The surface this nanobody covers on UPF0441 protein SG0265, from Sodalis glossinidius, combines a helical face, two short strands and the loops beside them. All structures and binding outcomes here come from computational prediction; none has been measured.

Target: MKRTKQINHASFRKHWRAYRMAPVALAVGAVFVLAGCEKSDENVSLYMNSDDCARANPSLSEQCTTAYNAAQQEAVKTAPKYASRADCVAEFGEEQCTQVPAQAGMAAESQHSGSMWMPLMAGYMMGRMMVGGYSQQPLFTSLAANSPARGQFVDARGRNYGASTSGRSMTVPKTALAPKPATTQTITRGGFGETVAKQNALRSSSATPHRTMGG

Starting nanobody: QVQLVESGGGLVQPGGSLRLSCAASGFSRYFSYRYTMGWFRQAPGQGLEAVAAIIVYYGLTYYADSVKGRFTISRDNSKNTLYLQMNSLRAEDTAVYYCAATRGPDFESLYNSDYWGQGTLVTVSS

Backbone model:
């Protein structure tokens, strides 16, 4: 028990650092191009849900849930919005969209023209704040067959953070955790996917020699 | 087997308050993730009127204009119970109140809910 706990703690820290070092080597190639050698990088972890966060961080279970709920509330404000269910579903997939009112309060029988549609949050990014506590940002993905976001975590601005799986750690610019502007207008079908594709292409086209990592 | 059971109805004077409860059972674990729940009412000789609803996933709430500011919908996820706090009650609030739930992602889906309670009577009378 004591030996296993110490080994698990040391393995967790070593795995945590090794996990960050290994993904950082691959992600540094992509993120380095976009970050422009910025000094204000932050370490973050990505999770599909609060249960996965708590499983990876048993002593932080309450913080995992609080951050998840905060990310959900941020997603309501910042997620891409569509005028119709069909446009949202075309971008994110069946059962991946929900109705959002233009404002607080209910007018269900009269919401047909003022309603917007948005994707469900697929996960969240969680980073430690300097003054204690945690910062978080919602992450989205797409199940649509031809989406540039398919199987990837993307933020509300279309930046891609890699595979949509829990437990990855990475270094990101501090701006990745900054609050995004609230979405006040709907976008057309394909507009979010196009934004994701442009972000992906910008990273690829920067062809800096930094670096295929051995491996 | 999904069941919704309302309680809390009764006789109350104008200006009074009641809290309705809707105990939900038989839902899968996904009840609190992808369900929309709400309250409808039917006054004598009238059709069903939507009163309040909640999209559980984002916690987004909606109210009919006739009850906005007086009624509050809420949910206890640990008990799978939906509440309707009704304040400043008026004679026109007299109705049978029904709890409804659907797997639909919107309030329009709630009008065609697969799951309904049996109703609880609220009478507002001086």
């Amino acid at each position: 028990m004591k030996r296993t706990k110490q080994i698990n703690h040391a393995s967790f820290r070593k795995h945590w650092r090794a996990y960050r070092m290994a993904p950082v080597a691959l992600a540094v190639g992509a993120v380095f191009v976009l970050a422009g050698c910025e000094k204000s990088d932050e370490n973050v972890s990505l999770y599909m849900n609060s249960d996965d966060c708590a499983r990876a961080n048993p002593s932080l279970s309450e913080q995992c849930t609080t951050a998840y709920n905060a990310a959900q509330q941020e997603a309501v404000k910042t997620a891409p919005k569509y005028a119709s269910r069909a446009d949202c579903v075309a971008e994110f997939g069946e059962e991946q969209c929900t109705q959002v009112p233009a404002q607080a309060g209910m007018a269900a029988e009269s919401q047909h023209s003022g309603s917007m549609w948005m994707p469900l949050m697929a996960g969240y990014m969680m980073g430690r704040m300097m003054v204690g506590g945690y910062s978080q940002q919602p992450l989205f993905t797409s199940l649509a067959a031809n989406s540039p976001a398919r199987g990837q975590f993307v933020d509300a601005r279309g930046r891609n953070y890699g595979a949509s799986t829990s437990g990855r750690s990475m270094t990101v610019p501090k701006t990745a955790l900054a609050p995004k502007p609230a979405t006040t207008q709907t976008i057309t079908r394909g507009g979010f996917g196009e934004t994701v594709a442009k972000q992906n292409a910008l990273r690829s086209s920067s062809a800096t020699p930094h670096r295929t990592m051995g491996g | 087997q999904v069941q919704l059971v309302e309680s809390g109805g009764g006789l109350v004077q104008p200006g009074g308050s009641l809290r309705l409860s809707c105990a939900a059972s038989g839902f899968s674990r996904y009840f609190s993730y992808r369900y929309t729940m709400g309250w409808f009412r039917q006054a004598p000789g009238q059709g069903l009127e939507a009163v309040a609803a909640i999209i559980v996933y984002y916690g987004l709430t909606y109210y009919a204009d006739s009850v906005k500011g007086r009624f509050t919908i809420s949910r206890d996820n640990s008990k799978n119970t939906l509440y309707l706090q009704m304040n400043s009650l008026r004679a026109e609030d007299t109705a049978v109140y029904y709890c409804a739930a659907t797997r639909g992602p919107d309030f329009e889906s709630l009008y065609n809910s697969d799951y309904w309670g049996q109703g609880t009577l609220v009478t507002v009378s001086s």

Numbering is sequential along each chain, with no antibody scheme. At the start, the binder's CDR2 loop sets Y57, Y58 and L60 against the target's helix around Q72 and neighbouring residues, including L120 and M121. CDR3 runs beside target T98 and Q99, while R34 of CDR1 reaches target E95. Each round makes replacements in the best design so far, called the reference.

## Round 1: P105L

Is P105L a stronger binder, a weaker binder, or no change?

Prediction: A far stronger binder, and the new reference.

In CDR3, leucine keeps proline's backbone hydrogen bonds to target T98 and Q99 and its packing on T98, but trades target W117 for C97 and L120. The pose shifts, and the longer, branched side chain probably fills this hydrophobic patch better.

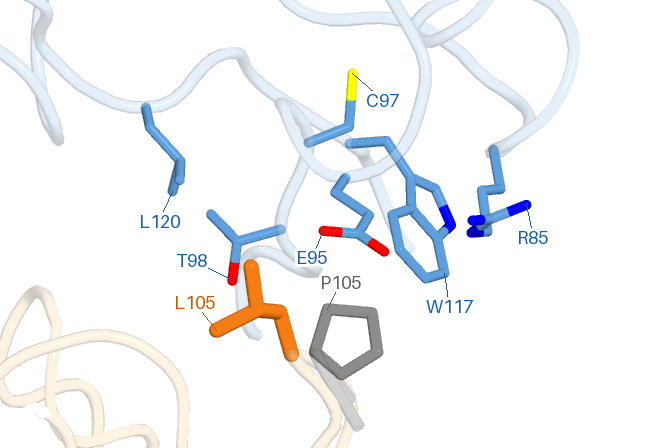
P105L, with the old side chain gray, the new one orange, and target residues including C97, T98, W117 and L120 blue. The close-ups each come from a single predicted structure, whose polar contacts are dashed; the text goes by what most predictions agree on, which may be fewer bonds.

## Round 2: E108D

Should I expect E108D to boost binding?

Prediction: No, expect about the same. The reference stays.

Either acid at this CDR3 position only grazes target Q99, so shortening it plausibly matters little. Binder L105 loses target C97 as the pose shifts, at no evident cost.

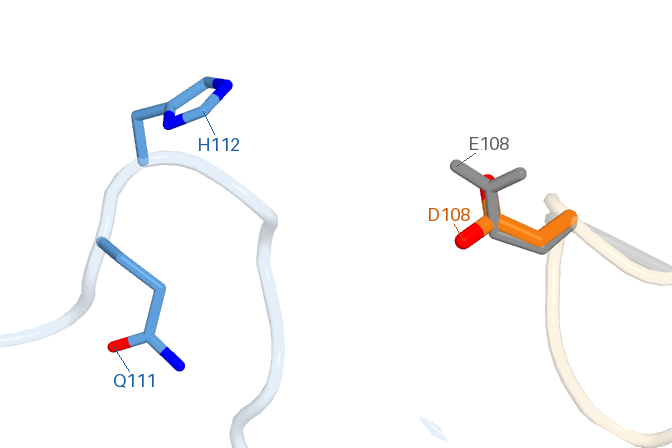
E108D near target Q111 and H112.

## Round 3: R34S+D106S

Could you tell me whether R34S+D106S is likely to hurt the interaction?

Prediction: Yes, it likely hurts badly.

In the reference, binder R34 hydrogen-bonds to the target's E95 backbone and lies against L120, while binder D106 rests on target Q99 and W117. With two serines, no reliable pose emerges. They may be too short to maintain those contacts, but neither can be blamed separately.

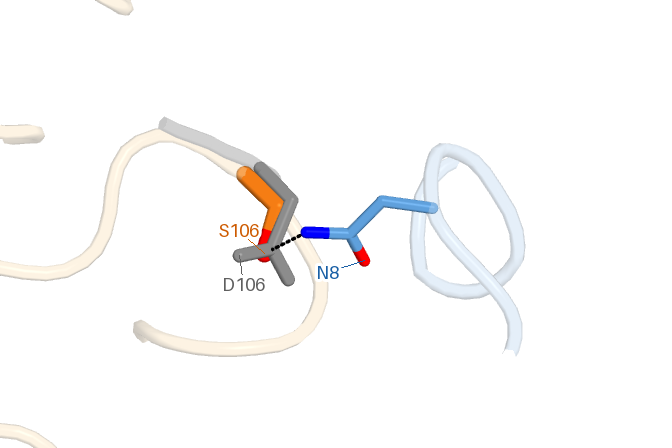
D106S near target N8, with the old binder laid onto the new pose.

## Round 4: E108K

Is E108K worth pursuing for binding?

Prediction: No, it is expected to bind far worse.

Binder E108 only brushes target Q99, yet with lysine the nanobody cannot be placed with confidence. That faint contact does not explain the loss, though the charge reversal may.

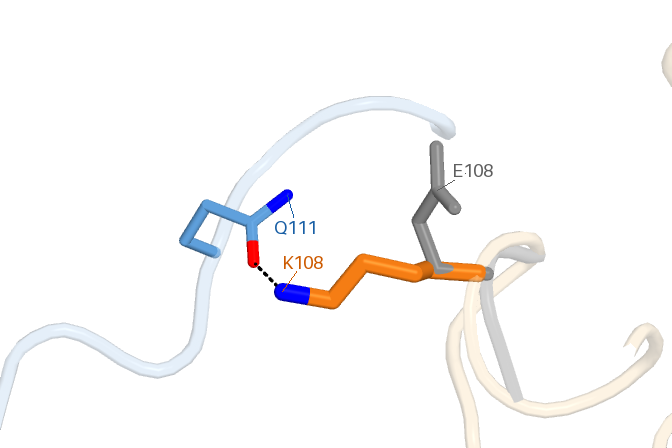
E108K near target Q111, with the old binder overlaid on the new pose.

## Round 5: Y57I

Which binds more strongly, Y57I or the reference?

Prediction: The reference appears stronger.

Isoleucine in CDR2 still touches target L120, but the hydrogen bonds to target Q72 and M121 go. In the shifted pose, binder Y58 also loses target A75, P119 and L120. A flat aromatic ring may seat this loop better than a short, branched side chain.

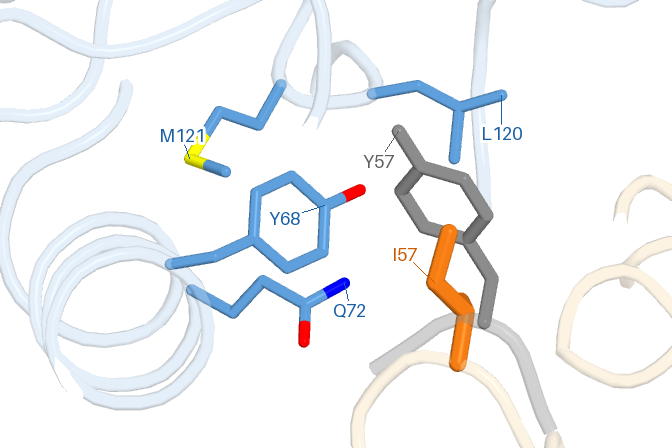
Y57I among target Y68, Q72, L120 and M121.

## Round 6: R34K+L105H

Would ordering R34K+L105H give me a better binder?

Prediction: No, expect a worse one.

Lysine keeps arginine's charge but loses its hold on target E95 and L120. Histidine preserves the backbone bonds at binder position 105 but misses target C97, and its polarity may suit the patch less. Either replacement could be responsible, and new hydrogen bonds from binder Y30 and Y62 do not compensate.

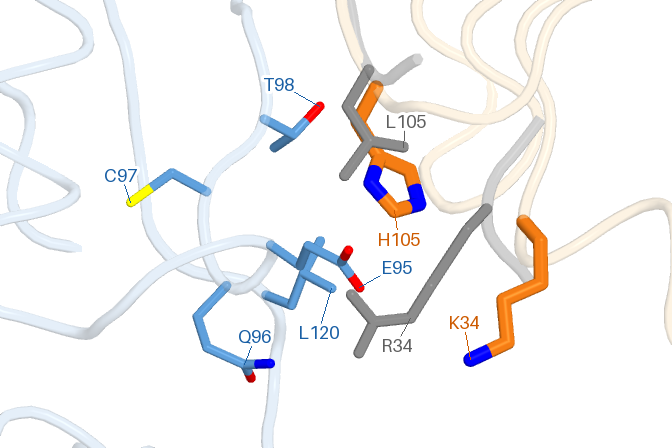
L105H and R34K with target E95, Q96, C97, T98 and L120.

## Round 7: L105N

Where does L105N belong: stronger, weaker or unchanged?

Prediction: Among the weaker binders.

The backbone bonds to target T98 and Q99 survive, but packing against target C97 and L120 disappears. Although binder R29 and Y62 gain contacts in the shifted pose, a small polar amide seems a poor substitute for leucine's hydrocarbon.

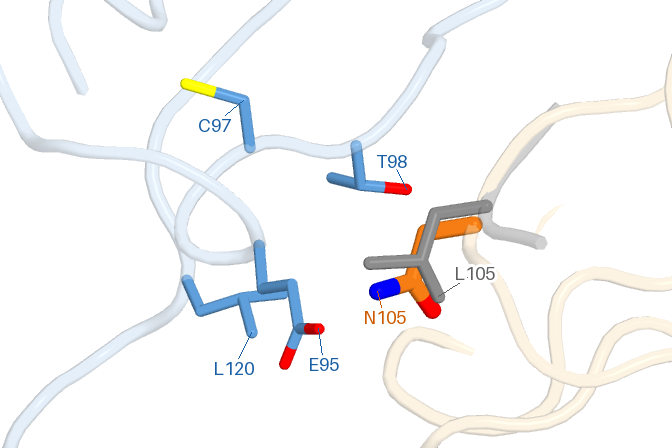
L105N beside target E95, C97, T98 and L120.

## Round 8: L105N+F107Y

Is a boost in binding likely from L105N+F107Y?

Prediction: No, expect little change. The reference stays.

Asparagine again gives up target C97 and L120. Binder F107 lay against target Q99 and P101; in a shifted pose, Y107 hydrogen-bonds to target R17, Q99 and S115 and touches M106 and A107. Since L105N alone fares worse, tyrosine appears to offset its cost.

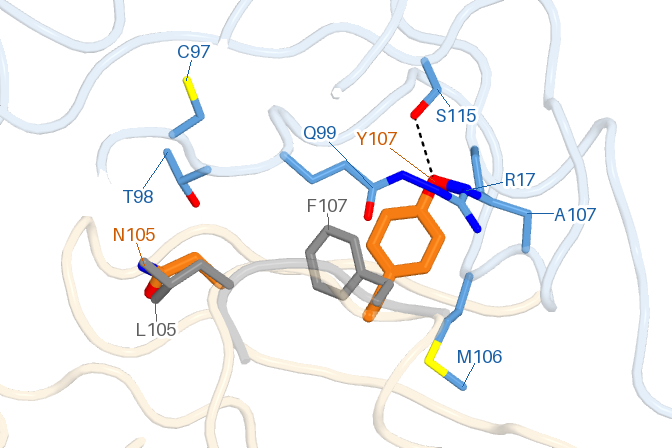
L105N+F107Y with target R17, T98, Q99, M106 and S115, the old binder laid onto the new pose.

## Round 9: F107Y

Is F107Y likely to hurt the interaction?

Prediction: No, it should help, and it becomes the reference.

Tyrosine keeps the backbone bond and packing with target Q99 but leaves P101. The pose shifts, and binder Y62 gains hydrogen bonds to the target backbone at Q99 and V100. The benefit may be indirect, since tyrosine's extra contacts from round 8 do not recur.

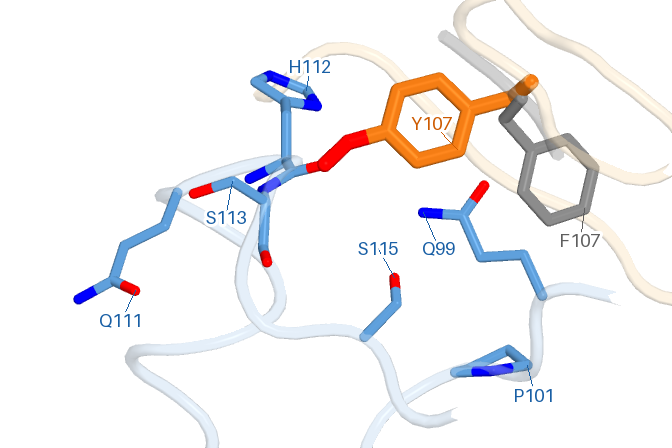
F107Y near target Q99, P101, H112 and S115.

## Round 10: Y57F+E108D

Does Y57F+E108D merit pursuing for binding?

Prediction: Yes, it should bind better. Both replacements enter the reference.

Phenylalanine keeps the contacts with target Q72 and L120 and packs against M121 in place of a hydrogen bond. Binder position 108 loses the hydrogen bond it had acquired to target Q99, and binder R34 loses its bond to target E95. A nonpolar ring plausibly suits leucine and methionine neighbours, and E108D was neutral earlier, but Y57F is not tested alone.

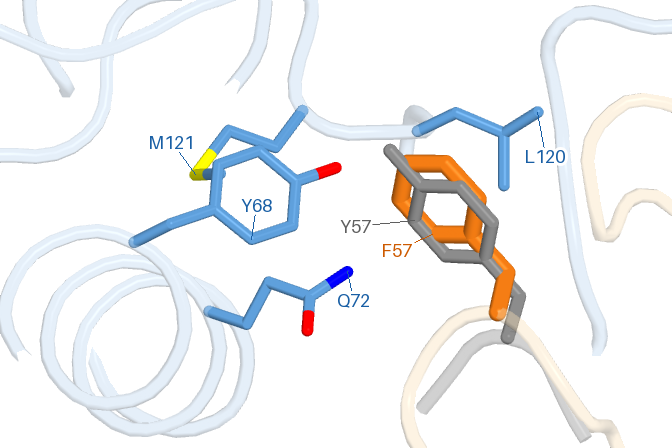
Y57F among target Y68, Q72, L120 and M121.

## Round 11: L105S+Y111I

How does L105S+Y111I rank against the reference?

Prediction: The reference is expected to bind more strongly.

Serine keeps the backbone bonds but loses target C97 and L120. Binder Y111 had no stable contact, whereas I111 meets target T4, I7 and H9 in a shifted pose. The lost leucine packing is a plausible cause, echoing round 7, though the effects are not separated.

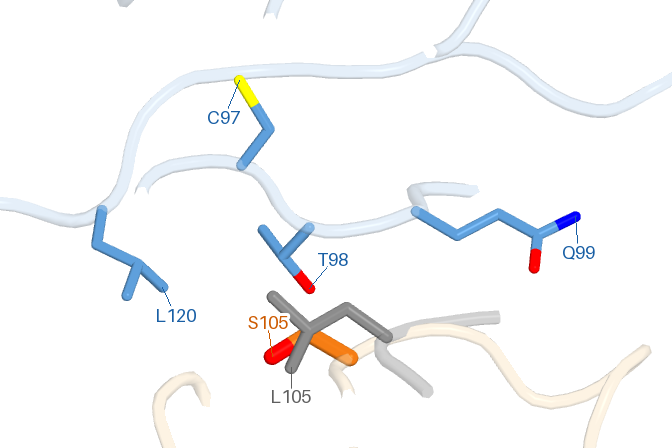
L105S with target C97, T98, Q99 and L120, the old binder overlaid on the new pose.

## Round 12: Y58L+D106N

Would I get a better binder by ordering Y58L+D106N?

Prediction: No, expect a far worse one.

Binder Y58 nestles among target Q72, A75, V76, T98, M118, L120 and M121, and hydrogen-bonds to the P119 and M121 backbone. Binder D106 leans on target Q99 and W117. The variant has no dependable pose, which could reflect losing the tyrosine, the charge or both.

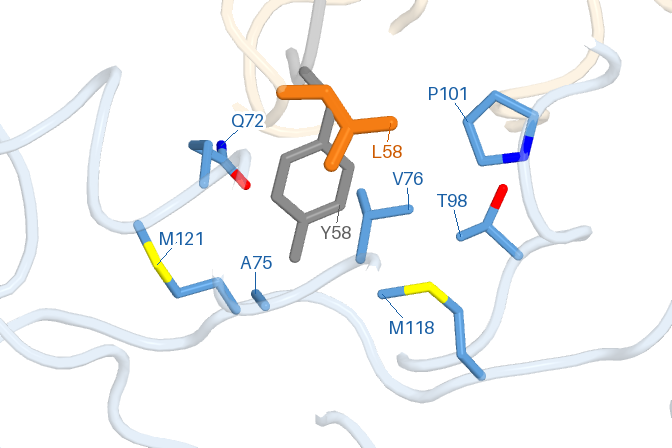
Y58L with target Q72, A75, V76, T98, M118 and M121.

## Round 13: R103T+L105F

Would you class R103T+L105F as stronger, weaker or unchanged?

Prediction: Probably weaker, so the reference stays.

Neither arginine nor threonine at binder position 103 holds a steady contact here. Phenylalanine at 105 retains target T98 and L120 but loses C97. Its rigid ring may fit less well than leucine, although R103T could also contribute.

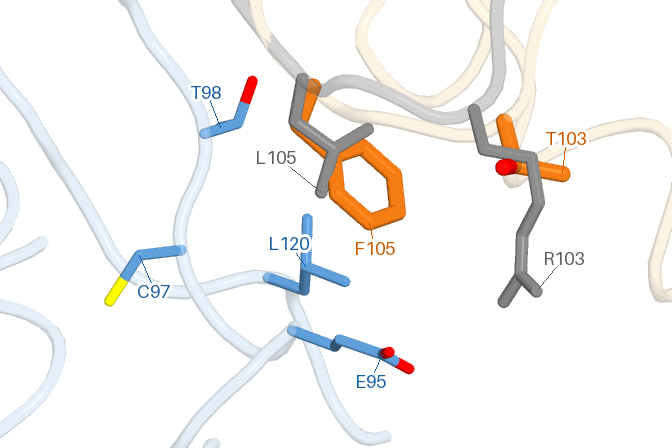
L105F and R103T with target E95, C97, T98 and L120.

## Round 14: I55Q

Can I expect I55Q to improve binding?

Prediction: No, expect a decline.

In CDR2, isoleucine rests against target Q99, whereas glutamine touches and hydrogen-bonds to T98. The pose shifts, binder Y107 loses its backbone bond to target Q99, and binder Y62 leaves target P101. The new polar contact seems to come at the expense of the surrounding fit.

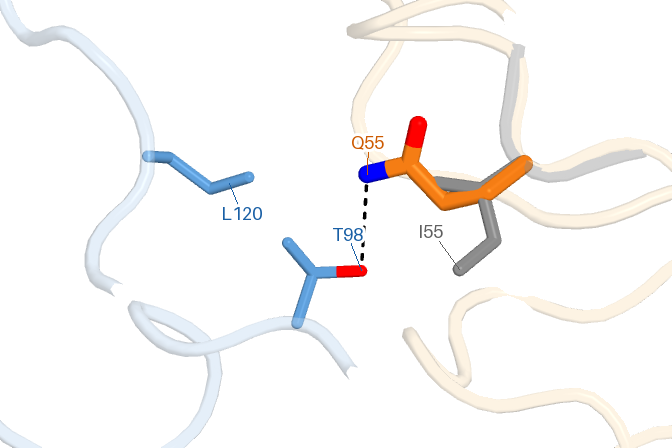
I55Q with target T98 and L120, the old binder laid onto the new pose.

## Round 15: Y58L

Could you say whether Y58L is likely to harm the interaction?

Prediction: Yes, it likely does severe harm.

This replacement alone leaves no credible pose, so it is enough to account for round 12. Leucine is hydrophobic, but it probably cannot span the target's helix and M118 to M121 stretch as the ring does, and it has no hydroxyl to offer their backbone.

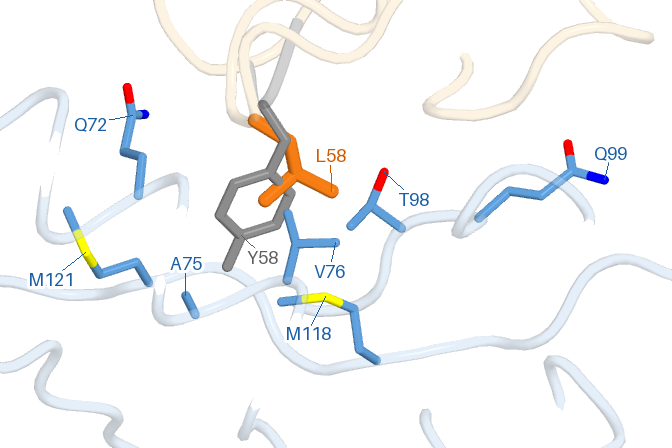
Y58L with target Q72, V76, T98, Q99, M118 and M121.

## Round 16: A53I+L60Y

Is A53I+L60Y worth taking further?

Prediction: No, its modelled binding is worse.

Binder position 53 makes no lasting contact either way. Tyrosine at 60 adds target P101 to leucine's V76 and V100, but binder F57 and Y58 both lose their packing on target M121. Extra bulk from either replacement may unsettle CDR2.

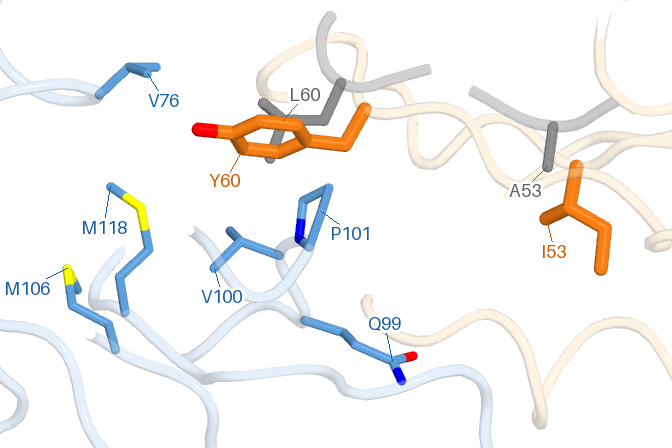
L60Y and A53I with target V76, Q99, V100 and P101.

## Round 17: Y33I+T102V

Which holds the target more strongly, Y33I+T102V or the reference?

Prediction: The variant appears slightly stronger and becomes the reference.

Neither position, in CDR1 and CDR3 respectively, steadily touches the target before or after. The pose shifts and binder R34 regains its bond to the target's E95 backbone. The small gain may come from loop shape, with neither replacement credited alone.

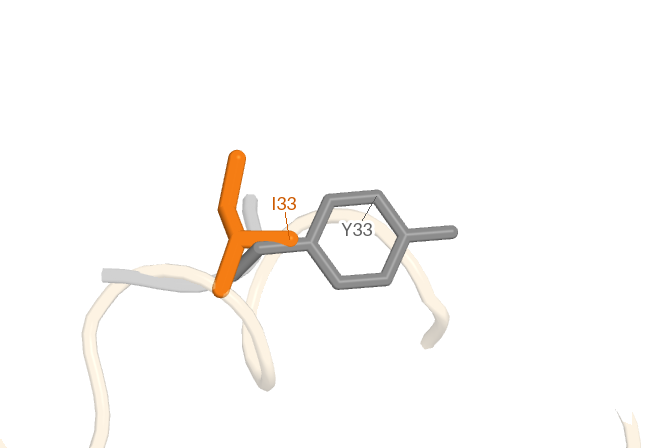
Y33I, with no target residue close enough to draw.

## Round 18: I55L+D106T

Would ordering I55L+D106T improve on the binder I have now?

Prediction: No, expect an equivalent one. The reference stays.

Leucine preserves isoleucine's contact with target Q99, while threonine keeps target W117 but loses Q99. The shifted pose adds contacts elsewhere, including binder R34 to target Q96. Together, these replacements seem to retain enough of the packing.

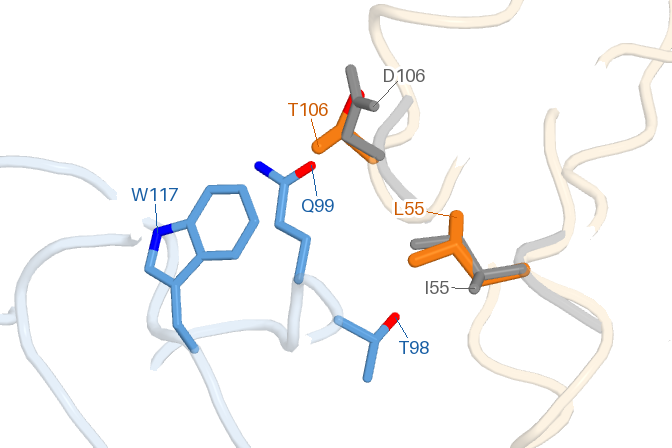
D106T and I55L with target T98, Q99 and W117, the old binder overlaid on the new pose.

## The final design

The best design is that of round 17, carrying Y33I+Y57F+T102V+P105L+F107Y+E108D. It is predicted to bind far better than the start, with a confidently modelled interface.

Final nanobody: QVQLVESGGGLVQPGGSLRLSCAASGFSRYFSIRYTMGWFRQAPGQGLEAVAAIIVFYGLTYYADSVKGRFTISRDNSKNTLYLQMNSLRAEDTAVYYCAAVRGLDYDSLYNSDYWGQGTLVTVSS

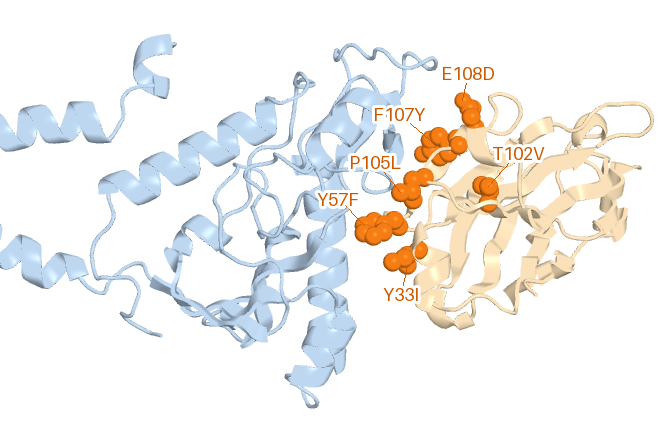
The final complex, with the target pale blue, the binder pale orange and side chains that differ from the start as orange spheres.

## What this target wants

In the binder's CDR2, the predictions favor tyrosine at 58, bridging the target's helix and the backbone at P119 and M121. Beside it they favor an aromatic ring at 57, where phenylalanine suffices, and aliphatic side chains at 55 and 60.

In CDR3, they favor backbone hydrogen bonds to target T98 and Q99, leucine at binder position 105 against target C97 and L120, and tyrosine at binder position 107. Either acid serves at 108. Polar contacts complete the final model: binder R34 bonds to the target's E95 backbone, and binder R29 and R103 form salt bridges with target D51 and E95 respectively.

The predictions argue against swapping the rings at binder positions 57 and 58 for aliphatic side chains, placing polar residues at 55 or 105, putting lysine at 108, or trimming R34 and D106 together to serine. New contacts at the edges often fail to repay lost packing at the centre.